Scientist: The target is a tyrosinase copper-binding domain-containing protein from Bacillales: MNMNLRPGDGIEFLRFHRNFLRKSLRWYNAQGLNPKSVEPWSSIPVEIKTHPGWTSRLQEAENRITRNLASFESSDELGIFLLTSSLHDAVHAIGAEVYSDMDFGQIRWAPRSTLFFNWHGMIDRRWRAFQRIKKSIRRSR

The starting minibinder is: MLDEFDEFRERLKKRFDDKTVERIVQAAMQMFTLKAFKVERDPGLSKEERDKELKKVLEEVVKEYEEGADEWK

The predicted pose of the binder on its target:
Amino acid sequence: MNMNLRPGDGIEFLRFHRNFLRKSLRWYNAQGLNPKSVEPWSSIPVEIKTHPGWTSRLQEAENRITRNLASFESSDELGIFLLTSSLHDAVHAIGAEVYSDMDFGQIRWAPRSTLFFNWHGMIDRRWRAFQRIKKSIRRSR
Amino acid sequence: MLDEFDEFRERLKKRFDDKTVERIVQAAMQMFTLKAFKVERDPGLSKEERDKELKKVLEEVVKEYEEGADEWK
Repeated sequence: MNMNLRPGDGIEFLRFHRNFLRKSLRWYNAQGLNPKSVEPWSSIPVEIKTHPGWTSRLQEAENRITRNLASFESSDELGIFLLTSSLHDAVHAIGAEVYSDMDFGQIRWAPRSTLFFNWHGMIDRRWRAFQRIKKSIRRSR
Repeated sequence: MLDEFDEFRERLKKRFDDKTVERIVQAAMQMFTLKAFKVERDPGLSKEERDKELKKVLEEVVKEYEEGADEWK
């Protein structure tokens, strides 16, 4: 991860993964593989959240993207937050350990793991929910 | 075979800035890794058949991502 983030890097992170998920899931489904294995998480699994590396700060980060999306000013802020809070990387690192899935913990290999789709699918659902909140605010005027 | 991704990267550098090139290469490498994993685990393939199929997958991924490169800008 590049710790020197700039404006636009957050939405770039979100767009990259949405586009990659679309292409990879299209291929995955064409293979006739079990679609349930790649379903987005609705929340980060308890096994990850009970690991010693799961901090109160990480829990606050999950709470913000699941229960307080309106607190973000923009998609870019949401994407930057996923990176600067360490939530994105921590789920990869802890998940790799908890599930004994070394691929999930490595950027190059992560898409070999169904956990990649579970996690990034969840992230994309949070981004879609954020976009709906912003659209709803415009309509309420 | 010289790293096909290195040749791909060099062709993209003629069209895009470094940040965009790395984004496209990352997406292509990750897609290849995903598709290659299925081939690598197919017990019905001999070593020769696996190597041939992996080369085919690599060429197809590079072609797809070069043709669709603009969507990653």

All structures and binding outcomes here are predicted from modeled complexes, not measured.

Is the mutant with T33L, K35R and E71D predicted to improve on the parent sequence?

Colleague: No, it is a large step backward. On binder helix 2, Leu33 keeps threonine's contact with target Trp109 but loses Arg112, while Arg35 rests on target Trp27 as lysine does. On helix 3, the shorter Asp71 loses glutamate's salt bridges to target Arg22 and Lys23. Either loss could contribute.

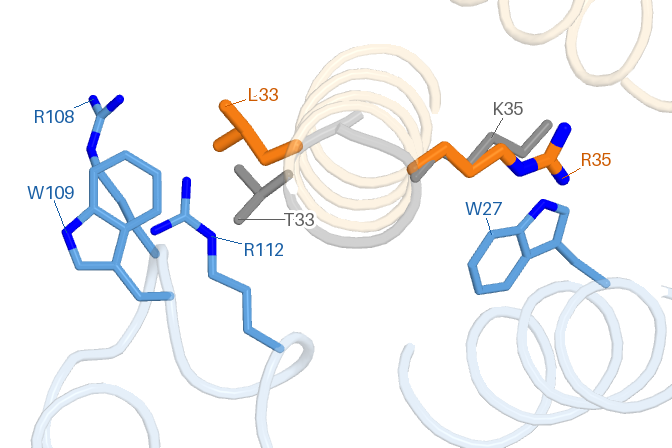
T33L and K35R near target Trp27, Trp109 and Arg112, with old side chains gray, new ones orange and target residues blue. The close-ups each come from a single predicted structure, whose polar contacts are dashed; the text goes by what most predictions agree on, which may be fewer bonds.

Scientist: Does T33L alone lose affinity?

Colleague: Yes, predicted affinity falls sharply. Binder Thr33 lies against target Trp109 and Arg112, and a larger, nonpolar leucine may fit poorly in this setting. The mutant has no reliable placement, so that remains an inference.

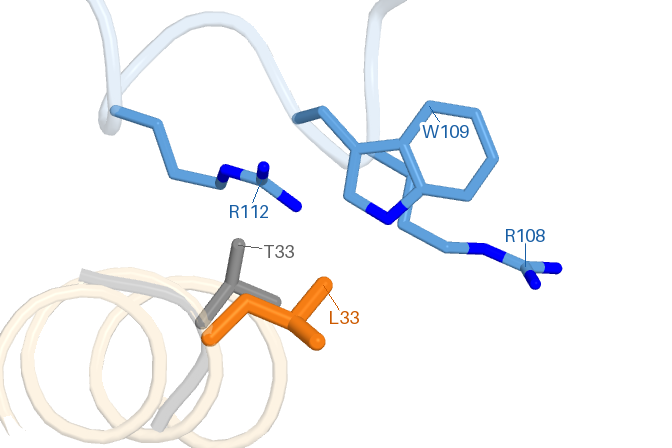
T33L beside target Arg108, Trp109 and Arg112.

Scientist: Consider M31L, E40N and E71V. Do they raise, lower or preserve binding?

Colleague: They greatly lower predicted binding, leaving the complex uncertain. The binder's flexible Met31 fits against target Phe20, Lys23 and Ser24, which branched leucine may not match. Binder Glu40 only grazes target Arg112, but valine at 71 cannot form glutamate's salt bridges.

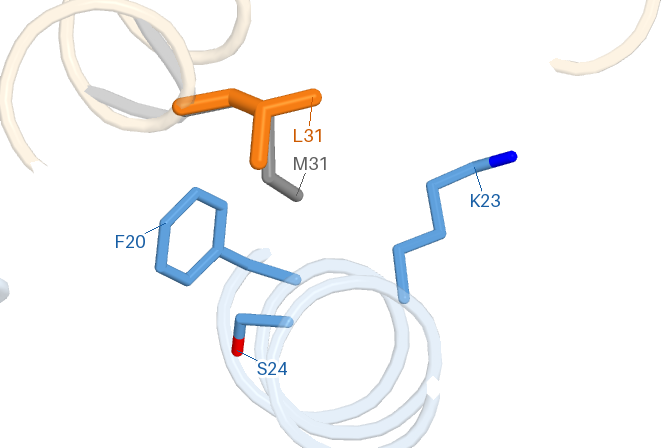
M31L overlaid on the parent's pose, near target Phe20, Lys23 and Ser24.

Scientist: If we make K19H, M31V and L34P, do we lose affinity?

Colleague: Yes, heavily in the prediction, and no dependable pose emerges. Binder Lys19 pairs with target Asp9 and Glu12, a job ill suited to mostly neutral histidine. Valine shortens position 31, and proline probably distorts helix 2 where Leu34 meets target Ser24, Trp27 and Pro111.

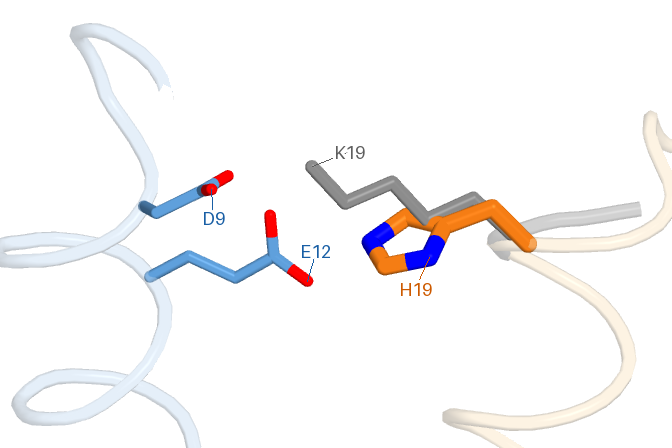
K19H overlaid on the parent's pose, near target Asp9 and Glu12.

Scientist: Does the M29F, Q30E, F37Q mutant gain or lose affinity?

Colleague: Neither; predicted affinity is about the same. Binder Phe29 settles against target Arg108, which methionine only brushes. Glu30 retains contact with target Phe20 and Pro111 but loses glutamine's hydrogen bond to the Ile107 backbone. Gln37 touches target Arg112, like phenylalanine, and adds a hydrogen bond to its backbone. These changes may cancel, and the parent sequence stays.

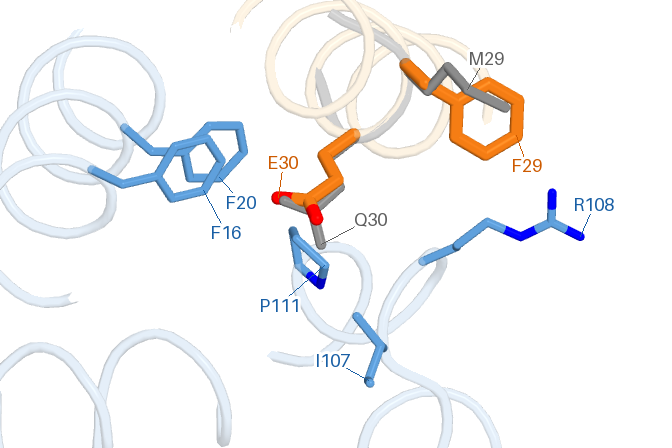
Q30E and M29F near target Phe20, Ile107, Arg108 and Pro111.

Scientist: Do Q30P, V57I and K73R make a better binder?

Colleague: No, a far worse one is predicted, without a trustworthy pose. Binder positions 57 and 73 have little or no target contact in the parent sequence. The likeliest cause is proline, which removes Gln30's side-chain hydrogen bonding and interrupts helix 2 within the interface.

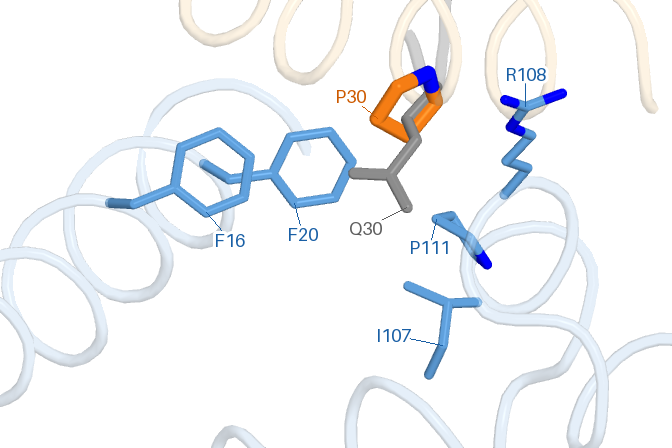
Q30P near target Phe20, Ile107 and Pro111.

Scientist: Are L34Q, F37L and E71M predicted to be an improvement?

Colleague: No, a major setback, with no clear docking. Glutamine puts a polar group where binder Leu34 meets target Trp27 and Pro111, leucine replaces the ring against target Arg112, and methionine removes the charge at binder position 71. Their separate effects are unknown.

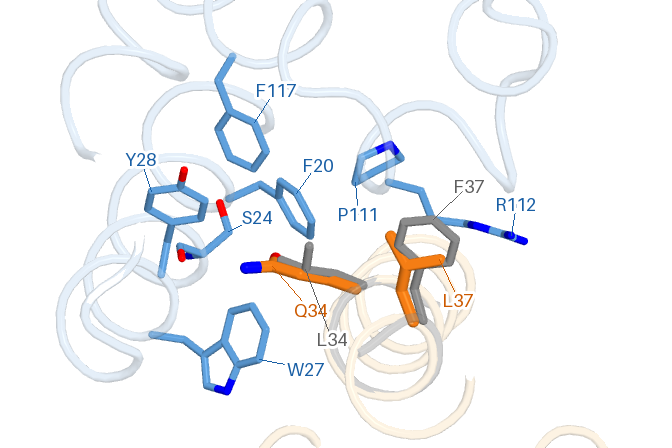
L34Q and F37L overlaid on the parent's pose, near target Trp27, Pro111 and Arg112.

Scientist: Does F37K lose affinity?

Colleague: No, it gains predicted affinity. Binder Lys37 still lies along target Arg112 and now hydrogen-bonds to its backbone, while the backbone of binder Thr33 also bonds to Arg112. A slender, flexible side chain may let the helix settle better than a rigid ring does. This mutant becomes the parent sequence.

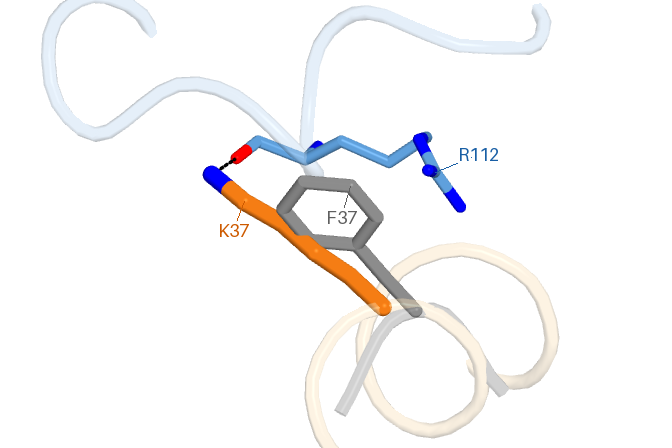
F37K beside target Arg112.

Scientist: What do R23L, Q26K and A27M do to binding?

Colleague: They lower it steeply in the model, which finds no convincing complex. All three binder positions touch target Phe16. Leucine cannot supply Arg23's salt bridge to target Glu12, lysine adds charge by the ring, and methionine may crowd the space that small Ala27 fills.

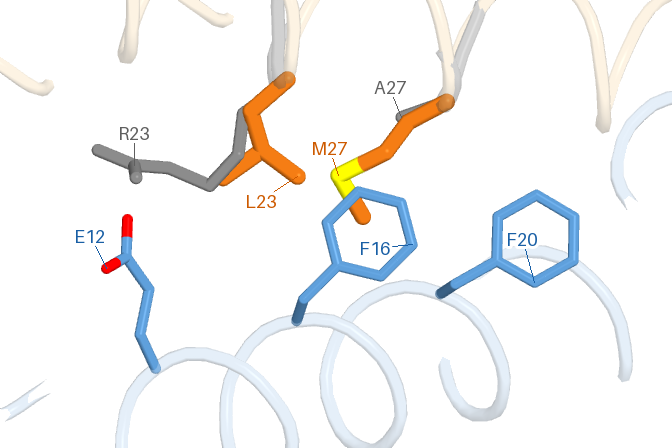
R23L and A27M overlaid on the parent's pose, near target Glu12, Phe16 and Phe20.

Scientist: If we make K19A, R23S and K35S, does affinity fall?

Colleague: Yes, a large fall is predicted, and the arrangement is unresolved. The mutations remove the binder's positive partners for target Asp9 and Glu12, along with the long chains touching target Phe16 and Trp27. Such short replacements probably cannot reach.

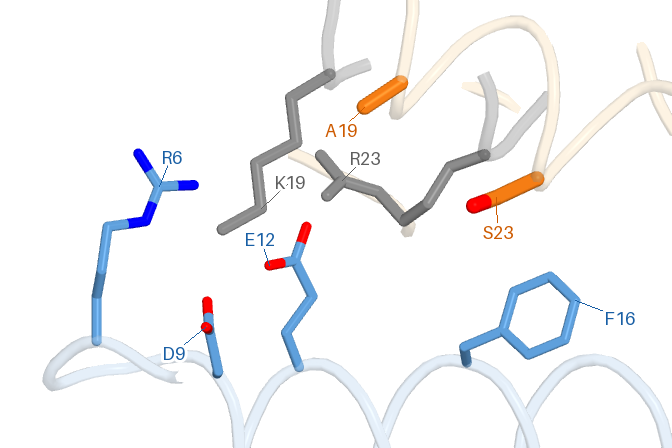
R23S and K19A near target Asp9, Glu12 and Phe16.

Scientist: Does K37L gain or lose affinity against the parent sequence?

Colleague: Neither; predicted affinity is roughly conserved. Binder Leu37 keeps the contact with target Arg112 but gives up lysine's hydrogen bond, so that bond seems dispensable. Elsewhere, binder Lys38 gains a hydrogen bond to target Gln31, which may compensate. Lys37 stays.

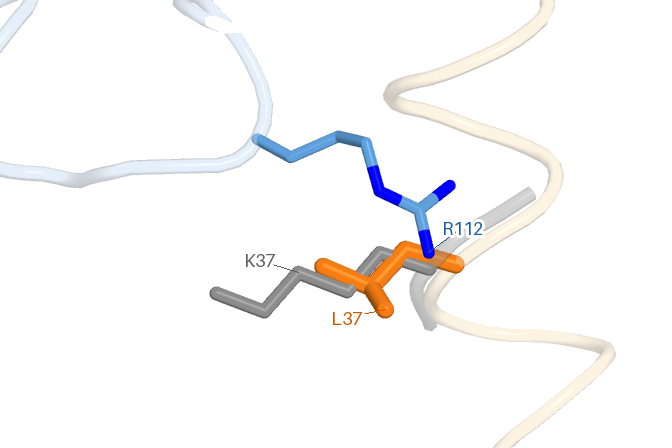
K37L beside target Arg112.

Scientist: Do Q30L, K35I and E64W make this a better binder?

Colleague: No, the prediction is much worse. Binder Leu30 adds contacts with target Phe16 and Arg108 but loses the Ile107 hydrogen bond. Ile35 still meets target Trp27, and Trp64 now lies against both that ring and Lys23. Meanwhile, binder Lys19, Thr33 and Lys38 lose contacts with target Glu12, Arg112 and Trp27, respectively. The added bulk may shift the fit.

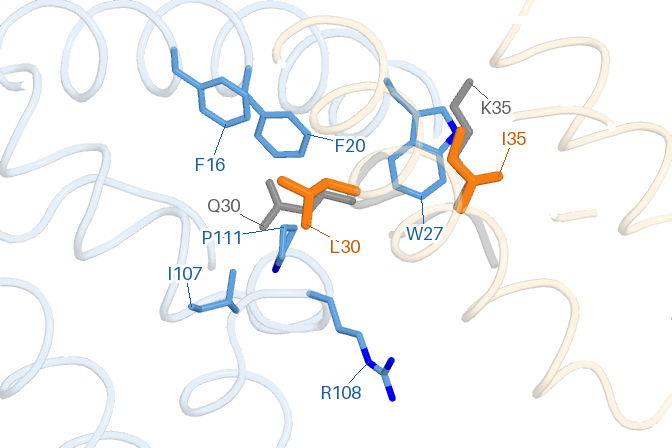
Q30L and K35I near target Phe16, Phe20, Trp27 and Arg108.

Scientist: Is Q26M predicted to beat the parent sequence?

Colleague: No, they are roughly equal. Binder position 26 trades target Phe16 for Ile107, a reasonable partner for nonpolar methionine. Binder Met29 and Gln30 gain contact with target Arg108, while Glu71 loses its bridge to target Arg22. The mutation is not kept.

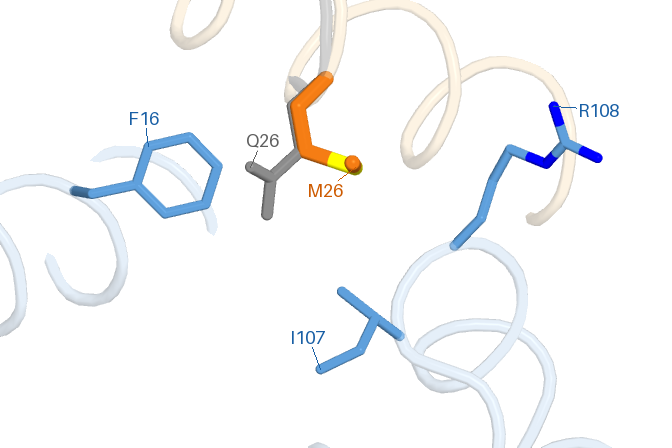
Q26M near target Phe16, Ile107 and Arg108.

Scientist: Does the L34I, A36N, E64D mutant lose affinity?

Colleague: Yes, predicted affinity drops. Binder Ile34 keeps target Trp27 and Pro111 and gains Phe20, but loses Ser24 and Phe117. Binder Asn36 adds a hydrogen bond to target Arg112, and Asp64 a salt bridge to target Lys23. However, binder Lys19 loses its bridges to target Asp9 and Glu12, which may outweigh those gains.

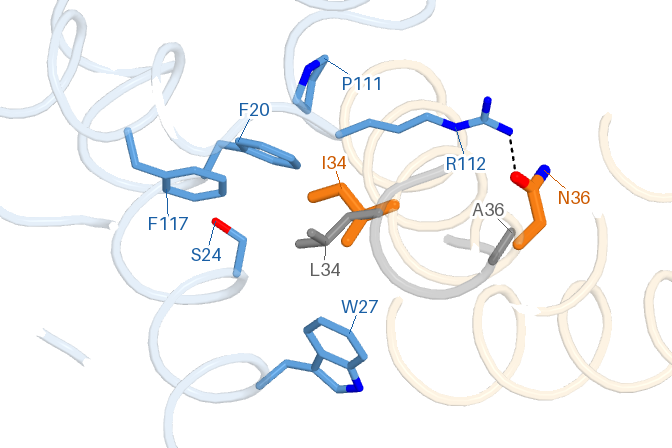
L34I and A36N near target Trp27, Pro111, Arg112 and Phe117.

Scientist: Consider R23K, L34I and E64M. How does binding respond?

Colleague: Predicted binding is far lower, with no settled pose. Lysine keeps binder Arg23's charge but lacks its broad, flat tip for target Glu12 and Phe16. Isoleucine branches closer to the backbone than Leu34 and may fit poorly. Binder Glu64, replaced by methionine, only skims target Lys23 in the parent sequence.

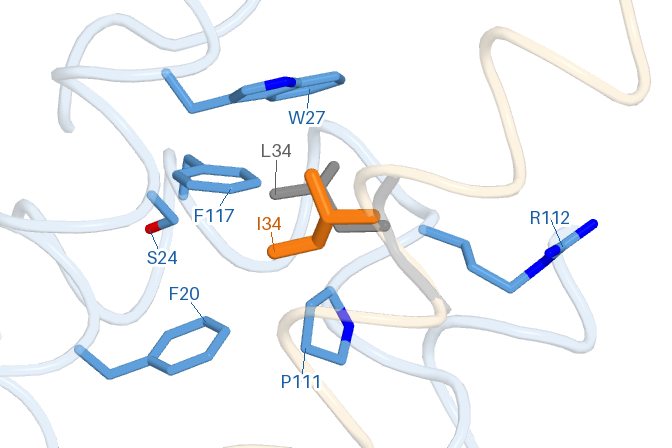
L34I overlaid on the parent's pose, near target Ser24, Trp27, Pro111 and Phe117.

Scientist: If we make Q30M, L34A and E71S, do we lose affinity?

Colleague: Yes, the predicted loss is large, and the binder's placement is uncertain. Methionine makes binder position 30 nonpolar, alanine removes most of Leu34's surface against target Trp27 and Pro111, and serine cannot replace Glu71's salt bridges. No single mutation can be blamed.

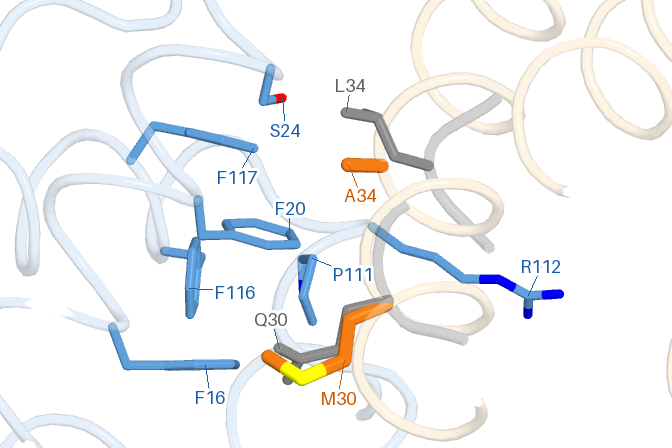
Q30M and L34A near target Phe20, Pro111, Phe116 and Phe117.

Scientist: Does Q30S gain or lose affinity?

Colleague: It loses predicted affinity. Binder Ser30 still touches target Phe20, but contact with Pro111 and the hydrogen bond to Ile107 disappear. This site seems to need a longer side chain.

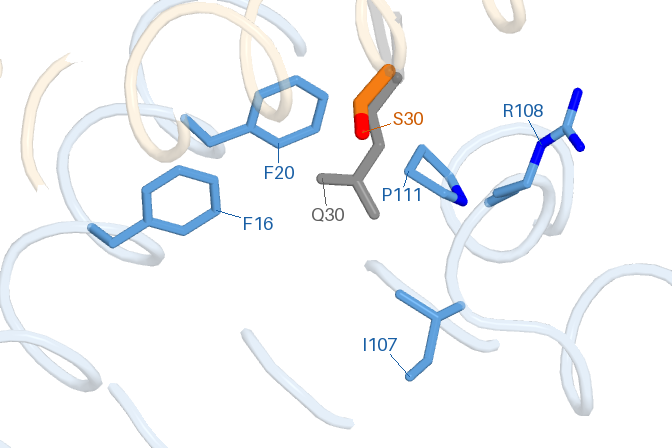
Q30S near target Phe20, Ile107 and Pro111.

Scientist: Do D3E, Q30M and T33L make a better binder?

Colleague: Yes, the prediction improves, and all three are kept. Binder Met30 gives up the Ile107 hydrogen bond but adds target Phe16, Arg108 and Phe116 to Phe20 and Pro111, a largely nonpolar pocket suited to methionine. Leu33 trades packing on target Arg112 for Arg108, retaining Trp109 and its backbone bond to Arg112. Position 3, on helix 1, has no steady target contact either way. Since T33L alone fares badly in the starting design, its effect may depend on Met30 or Lys37.

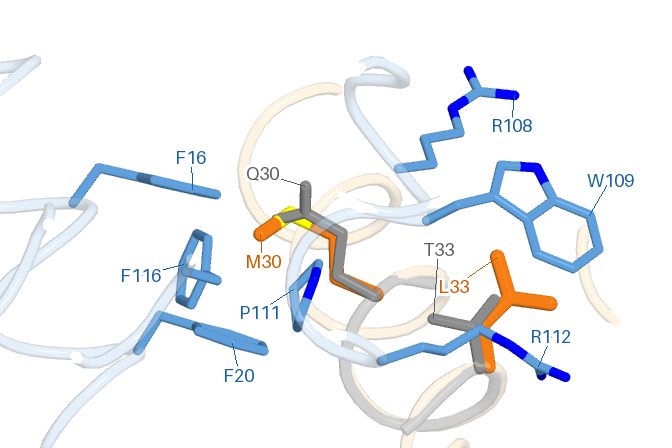
Q30M and T33L near target Phe16, Phe20, Arg108, Trp109, Pro111 and Phe116.

Scientist: Which design is best overall?

Colleague: That mutant, carrying D3E, Q30M, T33L and F37K, is predicted to bind better than the start, with a confidently modeled interface: MLEEFDEFRERLKKRFDDKTVERIVQAAMMMFLLKAKKVERDPGLSKEERDKELKKVLEEVVKEYEEGADEWK

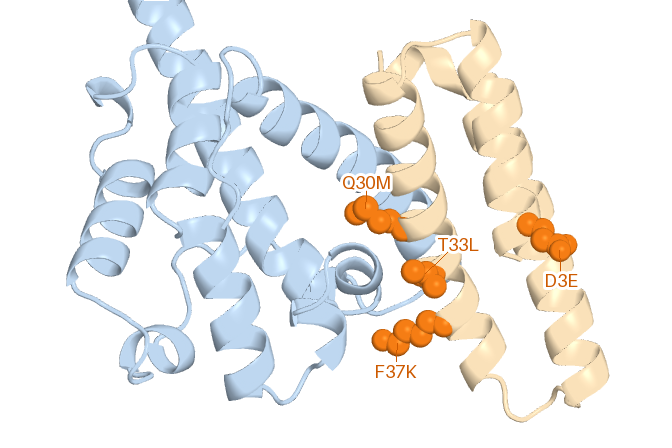
The whole final complex, with the target pale blue, the binder pale orange and side chains that differ from the start as orange spheres.

Scientist: What does this target want from a binder?

Colleague: The predictions favor a mostly nonpolar center on binder helix 2. Met30 reaches among target Phe16, Phe20 and Phe116, Met31 meets Phe20, and Leu34 meets Trp27 and Pro111. Leu33 works against target Arg108 and Trp109 in the final combination, and lysine or leucine suits position 37 beside target Arg112. From helix 3, Trp72 covers target Phe16 and Phe20, though no mutant tests it.

Around that center, they favor complementary charges: binder Lys19 and Arg23 facing target Asp9 and Glu12, and binder Glu64 and Glu71 facing target Lys23, with Glu71 also reaching Arg22.

They disfavor proline in helix 2, serine at binder position 30, replacing Leu34, and shortening or neutralizing the charged side chains at 19, 23 and 71. Most of those warnings rest on combined mutations, so each position's share remains uncertain.